# A helical minibinder against a VRR-NUC domain-containing protein

The binder covered a largely hydrophobic surface of a VRR-NUC domain-containing protein, laying two helices across a β-sheet, its flanking loops and a neighbouring helix. All structures and binding effects described here were computed, not measured.

Target sequence: MPRKDPFAVANAIRESKVEKGICEFAEYYGWMQFKVVSPAFNGMPDRGFVRKTGDKSEFILAEIKQLGKKPTTLQAIRARELAKHGVEVHWFDSVEAAKDVFRR

Starting binder: SEEEEEIEQLELQVEVFRRLMKRFAGADGSSPTARFIRSIVRSKYLQYETQLKKKKKKKKKKKKQ

Co-folded model of the target and the binder:
């Protein structure tokens, strides 16, 4: 059986807990979440959040990052282009970082 | 009921993505980023619409029995 790297396991557990917490917090405030599946457009976020607010439908793209990790240059370029189309992009490395985004 | 709650959730999902398709159907349709956005939204709309139709068909069949 392959031996698990204890640092990789710990990082995977933390990311899973952060992801779960963010999704639960977002759902509490009425957001629906989904994975962005294909196309593989380099630098695009891999998770979407949508919410109906009266007659408006809100759409946010996000990626959960390891603690302290910053977006790559390509990710920042993609986020700027998405913002021109009115789509917010967020990179979260903690549940706390996400609270003000979804509590709106 | 559980089945009714699932249908209601799917109806909400379909409606949200229908509105997003309308929002992003604007005049600037040619950029790769605009195409990416519309592709995601359309894909999710079709996914949930198909699931909704399937669930409604099953409910109708059970009701007839």
């Amino acid at each position: 059986m392959p031996r698990k790297d204890p640092f990789a396991v710990a990082n995977a557990i933390r990311e899973s807990k952060v992801e779960k917490g963010i999704c639960e917090f977002a759902e509490y405030y009425g957001w629906m979440q989904f994975k962005v599946v294909s196309p593989a457009f380099n630098g695009m976020p891999d998770r979407g959040f949508v919410r109906k607010t009266g007659d408006k439908s809100e759409f946010i793209l996000a990626e959960i990052k390891q603690l302290g990790k910053k977006p790559t240059t390509l990710q920042a370029i993609r986020a700027r282009e998405l913002a021109k189309h009115g789509v917010e992009v967020h990179w979260f490395d903690s549940v706390e970082a996400a609270k003000d985004v979804f509590r709106r | 009921s559980e089945e009714e709650e699932e249908i209601e959730q799917l109806e909400l999902q379909v409606e949200v993505f229908r509105r997003l398709m309308k929002r992003f159907a604007g005049a600037d349709g040619s950029s790769p980023t605009a195409r990416f956005i519309r592709s995601i939204v359309r894909s999710k709309y079709l996914q949930y619409e198909t699931q909704l139709k399937k669930k409604k068909k099953k409910k109708k069949k059970k009701k007839k029995q």

Each variant was built on and compared with the template, the best design up to that point.

## Val16→Ile/Ile40→Val

The modelled interface improved, and this variant became the template. In the first helix, Ile16 retained valine's contacts with target Met32, Val50 and Lys52; in the second, Val40 still met target Phe34 and Val36. Shifting a methyl group's worth of bulk may have refined the fit, though neither replacement was isolated.

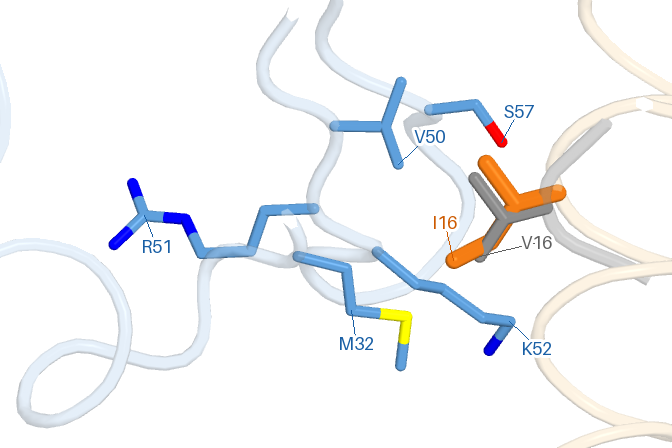
Val16→Ile beside target Met32, Val50 and Lys52, with the old side chain gray, the new orange and target residues blue. Dashes in these pictures mark polar contacts in a single prediction; the text goes by what most predictions agree on, which may be fewer bonds.

## Ile16→Val/Val40→Ile/Val41→Ile/Tyr48→Lys

This set was predicted to be very harmful, leaving no reliable binding pose. Two replacements merely restored starting residues, so suspicion fell on the second helix's Ile41, bulkier where valine had met target Phe59, and Lys48, charged where tyrosine had grazed target Phe34.

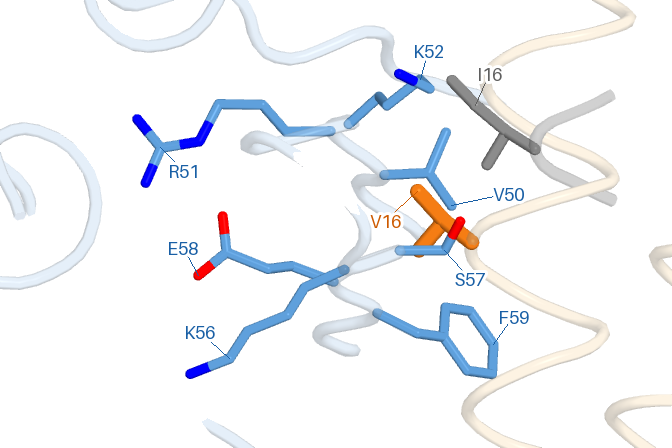
Ile16→Val, laid onto the template's pose, near target Val50, Arg51 and Lys52.

## Leu12→Phe/Val41→Phe

The modelled interface deteriorated sharply. Phe12, in the first helix, kept target Lys52 but lost Met32. Phe41 still touched target Phe59, while binder Phe24 no longer did, suggesting that the added ring crowded its neighbour out.

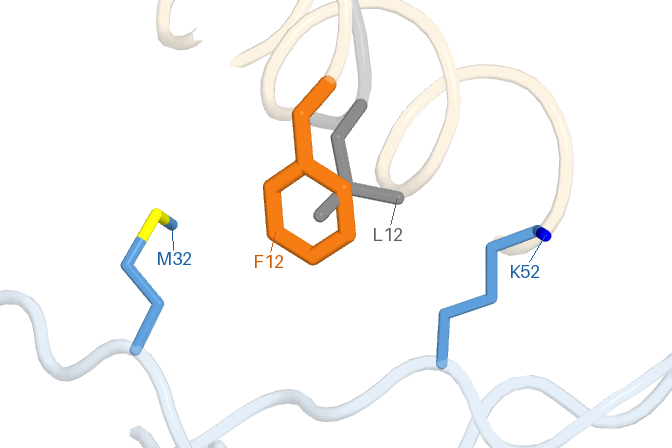
Leu12→Phe with target Met32 and Lys52.

## Gln9→Arg/Val41→Ala

These replacements were expected to hurt. Arg9, early in the first helix, settled against target Met32, which glutamine had only brushed. Ala41, however, lost target Phe59, probably leaving a gap in the hydrophobic packing.

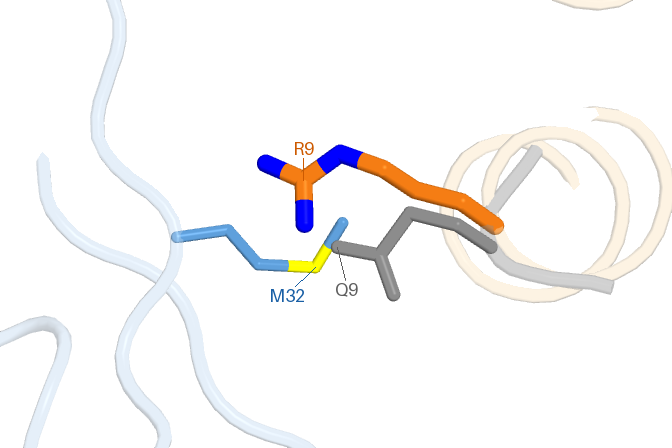
Gln9→Arg with target Met32.

## Arg23→Glu/Phe36→Met

The pair was predicted to do severe harm, and the binder had no dependable placement. Arg23 in the first helix had hydrogen-bonded to the backbone of target Ser57 and Gly86, a donor role glutamate cannot fill. Phe36 in the second had nestled among target Val36, Ser38, Phe41, Met44 and Leu82, which flexible methionine might fill poorly.

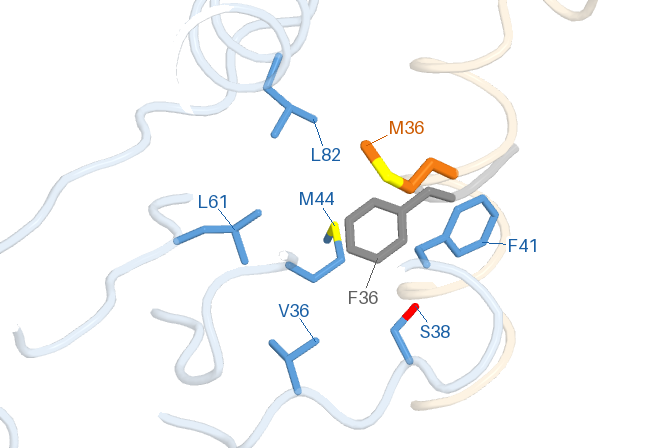
Phe36→Met among target Val36, Phe41, Met44 and Leu82.

## Pro32→Glu/Phe36→Leu

Here the modelled interface deteriorated. Glu32, at the start of the second helix, kept target Phe41 and added a salt bridge to target Arg78. Leu36 retained only target Phe41, so the emptied pocket plausibly outweighed the new charge pair.

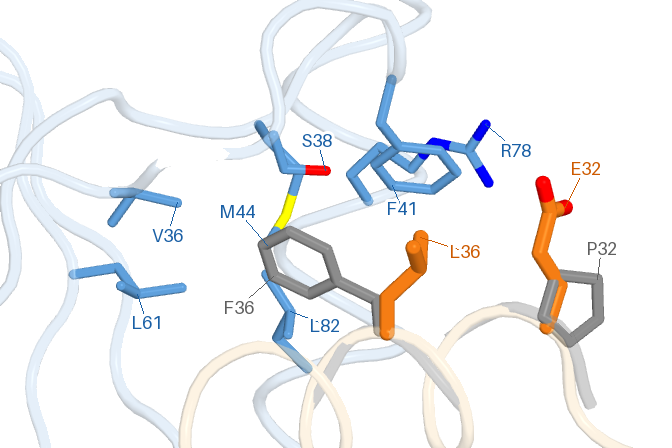
Phe36→Leu/Pro32→Glu near target Phe41, Met44 and Arg78.

## Thr33→Asn/Tyr48→Val

This variant was predicted to be harmful. Asn33, facing the target's helix, hydrogen-bonded to its Glu81 but gave up threonine's packing against its His85. Val48 exchanged a glancing contact with target Phe34 for one with Met32. The new polar bond apparently did not repay the lost packing.

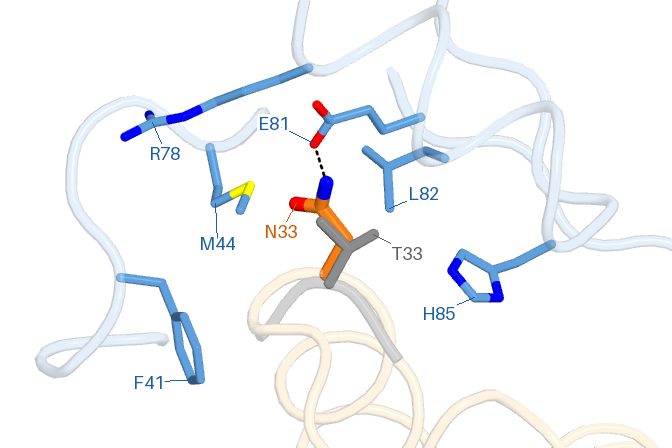
Thr33→Asn with target Glu81, Leu82 and His85.

## Gln13→Lys/Arg23→Gln/Val41→Met/Tyr48→His

Together these were predicted to be harmless, but without a gain the template stayed. Lys13 kept target Met32, and Met41 kept target Phe59. Gln23 lost arginine's backbone hydrogen bonds and His48 made no lasting contact, suggesting that neither original side chain was indispensable.

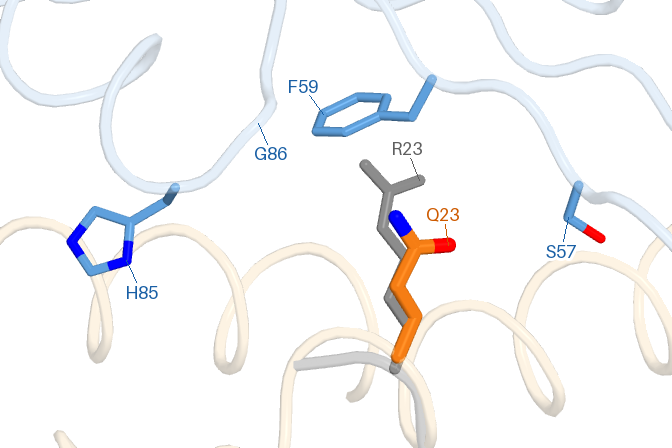
Arg23→Gln near target Ser57 and Gly86.

## Gln9→Glu/Phe24→Met/Ala27→Gly/Phe36→Tyr

The combination was expected to hurt. Tyr36 gained a hydrogen bond to the backbone of target Val37 but lost target Leu82. Met24, in the first helix, kept target Phe59 but lost Val87. Glu9 and the loop's Gly27 made no steady contacts. Thinner hydrophobic packing was a likely cost.

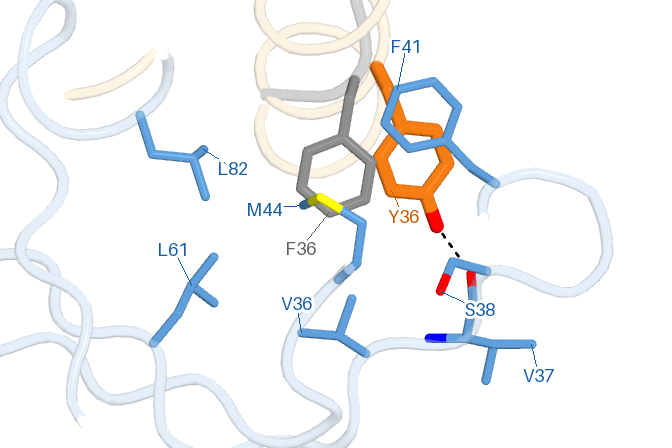
Phe36→Tyr with target Val37, Phe41, Met44 and Leu82.

## Glu15→Asp/Tyr48→Gln

The modelled interface improved, and both replacements were carried forward. Asp15 in the first helix formed a salt bridge with target Lys52, where glutamate had found no stable partner. Gln48 lay against target Met32, whereas tyrosine had only skimmed target Phe34. Either could have supplied the gain.

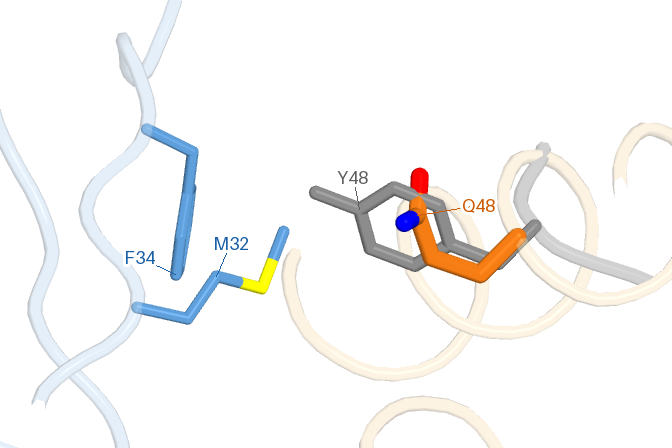
Tyr48→Gln with target Met32 and Phe34.

## Ile37→Leu/Lys44→Met

These second-helix replacements were predicted to make little difference and were not kept. Leu37 added target Phe59 to isoleucine's partners Leu82, His85 and Val87, while Met44 rested on target Phe34 as lysine had. Losses elsewhere, including binder Phe36's contact with target Leu82, may have cancelled any benefit.

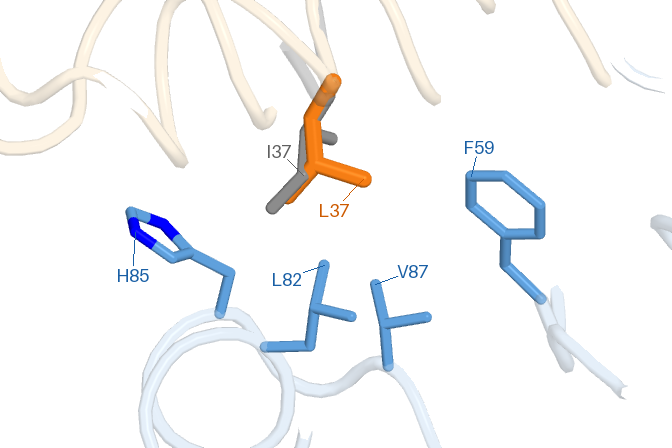
Ile37→Leu among target Phe59, Leu82, His85 and Val87.

## Ala27→Phe/Val40→Tyr

A large deterioration of the modelled interface followed. Phe27 reached target His85 from the loop, and Tyr40 kept target Phe34 and Val36 while hydrogen-bonding to the backbone of target Lys35. Binder Arg23 and Thr33 lost their links to target Gly86 and His85, respectively. The rings may have disturbed the seating, but contacts hardly explained so large a drop.

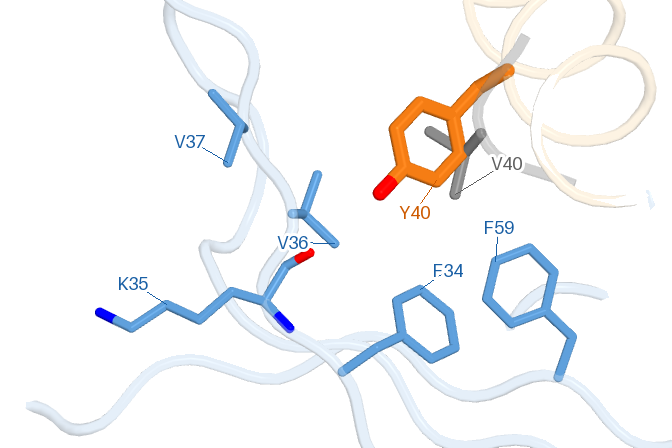
Val40→Tyr with target Phe34, Lys35 and Val36.

## Phe17→Leu/Arg19→Lys/Leu20→Glu/Pro32→Val

This variant was expected to hurt badly, with no trustworthy pose emerging. In the first helix, Phe17 had covered target Met32, Phe34 and Val50, and Leu20 had met target Val50, Ser57 and Phe59. Shrinking one and charging the other probably spoiled this greasy patch. Lys19 preserved the positive charge near target Lys52, and Val32 replaced the proline against target Phe41.

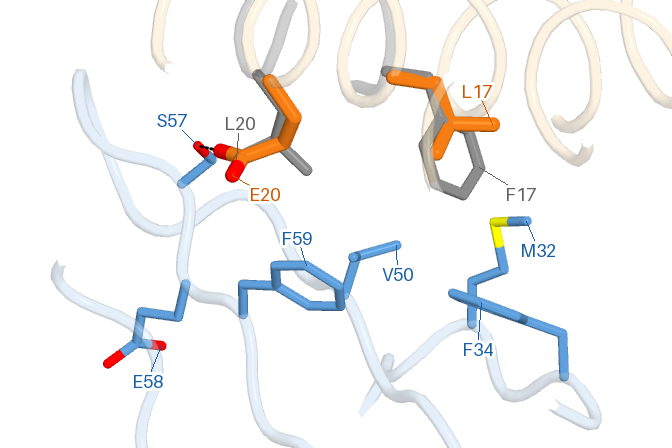
Leu20→Glu/Phe17→Leu near target Met32, Phe34, Val50 and Phe59.

## Gln13→Asn/Arg19→Asp/Phe24→Tyr/Ala27→Leu

These replacements were predicted to be helpful, and all entered the template. Arg19 had held a positive charge beside target Lys52; Asp19 formed a salt bridge with it and hydrogen-bonded to target Ser57. Leu27 gained target His85, Tyr24 kept target Phe59 and Val87, and Asn13 kept target Met32. Turning repulsion into attraction was an appealing explanation, though not tested alone.

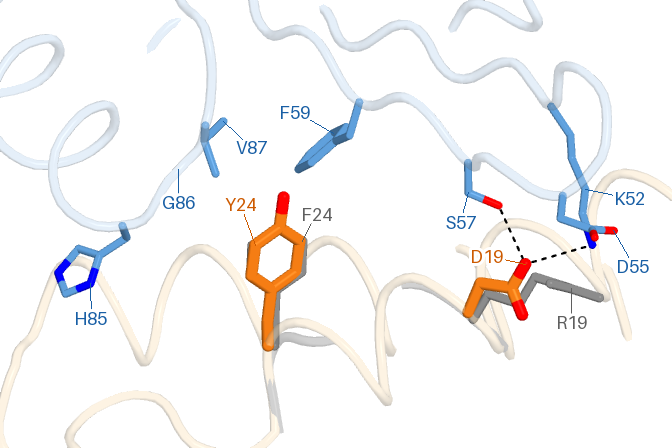
Phe24→Tyr/Arg19→Asp with target Lys52, Ser57, Phe59 and Val87.

## Ile16→Trp/Arg23→Tyr/Phe36→Leu/Lys44→Glu

The predicted harm was severe, and no credible pose remained. Tryptophan was perhaps too large for Ile16's place against target Val50, Arg51 and Lys52, and Leu36 again removed the pocket's ring. Tyr23 replaced the arginine bonded to target Ser57, and Glu44 put an acid where lysine had lain on target Phe34.

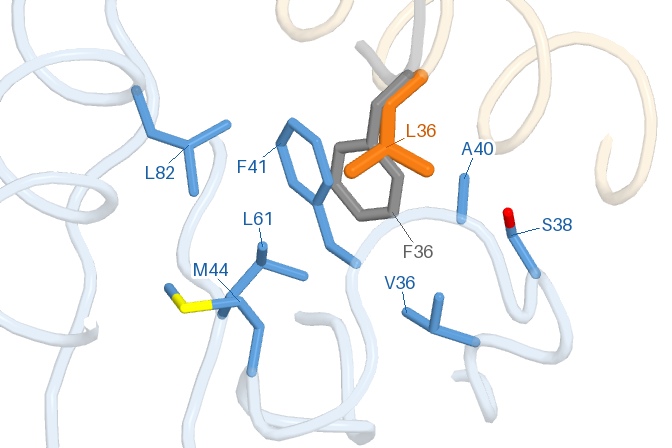
Phe36→Leu among target Val36, Phe41, Met44 and Leu82.

## Asp15→Glu/Arg23→Asn/Thr33→Lys/Val41→Tyr

The modelled interface deteriorated greatly. Glu15 and Lys33 made salt bridges to target Lys52 and Glu81, respectively, but Lys33 lost target Leu82 and His85, and Asn23 lost target Ser57. Tyr41 touched target Phe59 while binder Tyr24 lost both it and target Val87, echoing the apparent crowding with Phe41 in the binder.

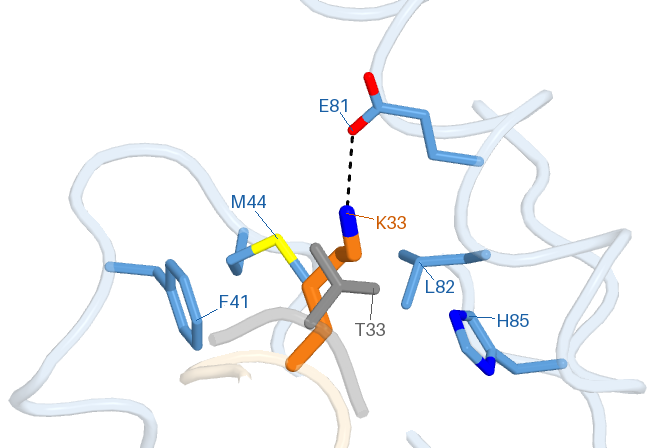
Thr33→Lys with target Phe41, Glu81, Leu82 and His85.

## Ile16→Lys/Ser31→Leu

This pair was expected to hurt severely and yielded no convincing pose. Lys16 put a positive charge where isoleucine had packed against target Val50, Arg51 and Lys52, probably an unfavorable setting. Leu31 removed the loop hydroxyl that had hydrogen-bonded to target His85.

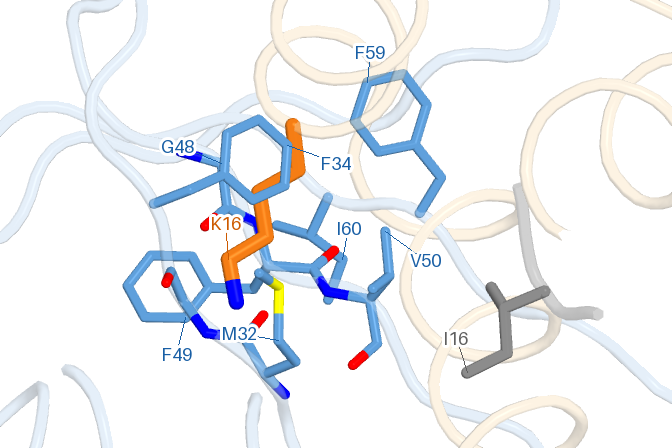
Ile16→Lys, laid onto the template's pose, near target Met32, Phe34 and Val50.

## What this target wants from a binder

The best design was the Gln13→Asn/Arg19→Asp/Phe24→Tyr/Ala27→Leu variant, which also carried Ile16, Val40, Asp15 and Gln48. Its modelled interface was confident and far better than the starting one.

Final binder: SEEEEEIEQLELNVDIFRDLMKRYAGLDGSSPTARFIRSVVRSKYLQQETQLKKKKKKKKKKKKQ

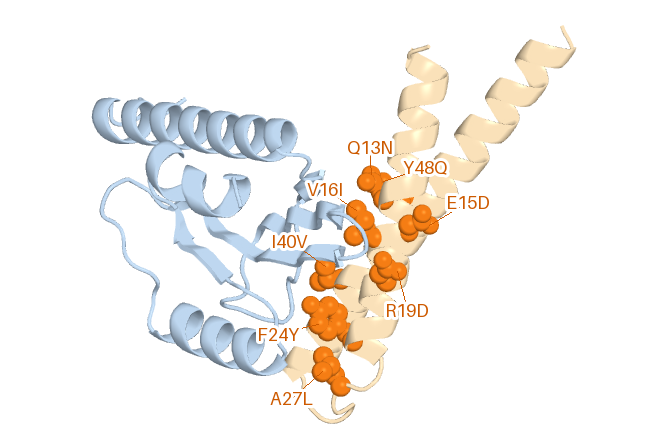
The final complex, with the target pale blue, the binder pale orange and side chains differing from the start as orange spheres.

The predictions favored closely fitted hydrophobic side chains, although every inference rested on combined replacements. On the binder's first helix, that meant Ile16, Phe17 and Leu20 over the target's sheet, and a ring at 24 against target Phe59 and Val87. On the second, it meant Phe36 in the pocket by target Phe41 and Met44, isoleucine or leucine at 37, and compact valines at 40 and 41, with methionine also tolerated at 41.

Around this core, the predictions favored acidic residues near target Lys52, particularly binder Asp19, and binder Leu27, Ser31 and Thr33 around target His85. They argued against replacing binder Phe36, placing rings at 40 or 41, introducing charges at 16 or 20, and giving up hydrophobic packing for an extra salt bridge or hydrogen bond.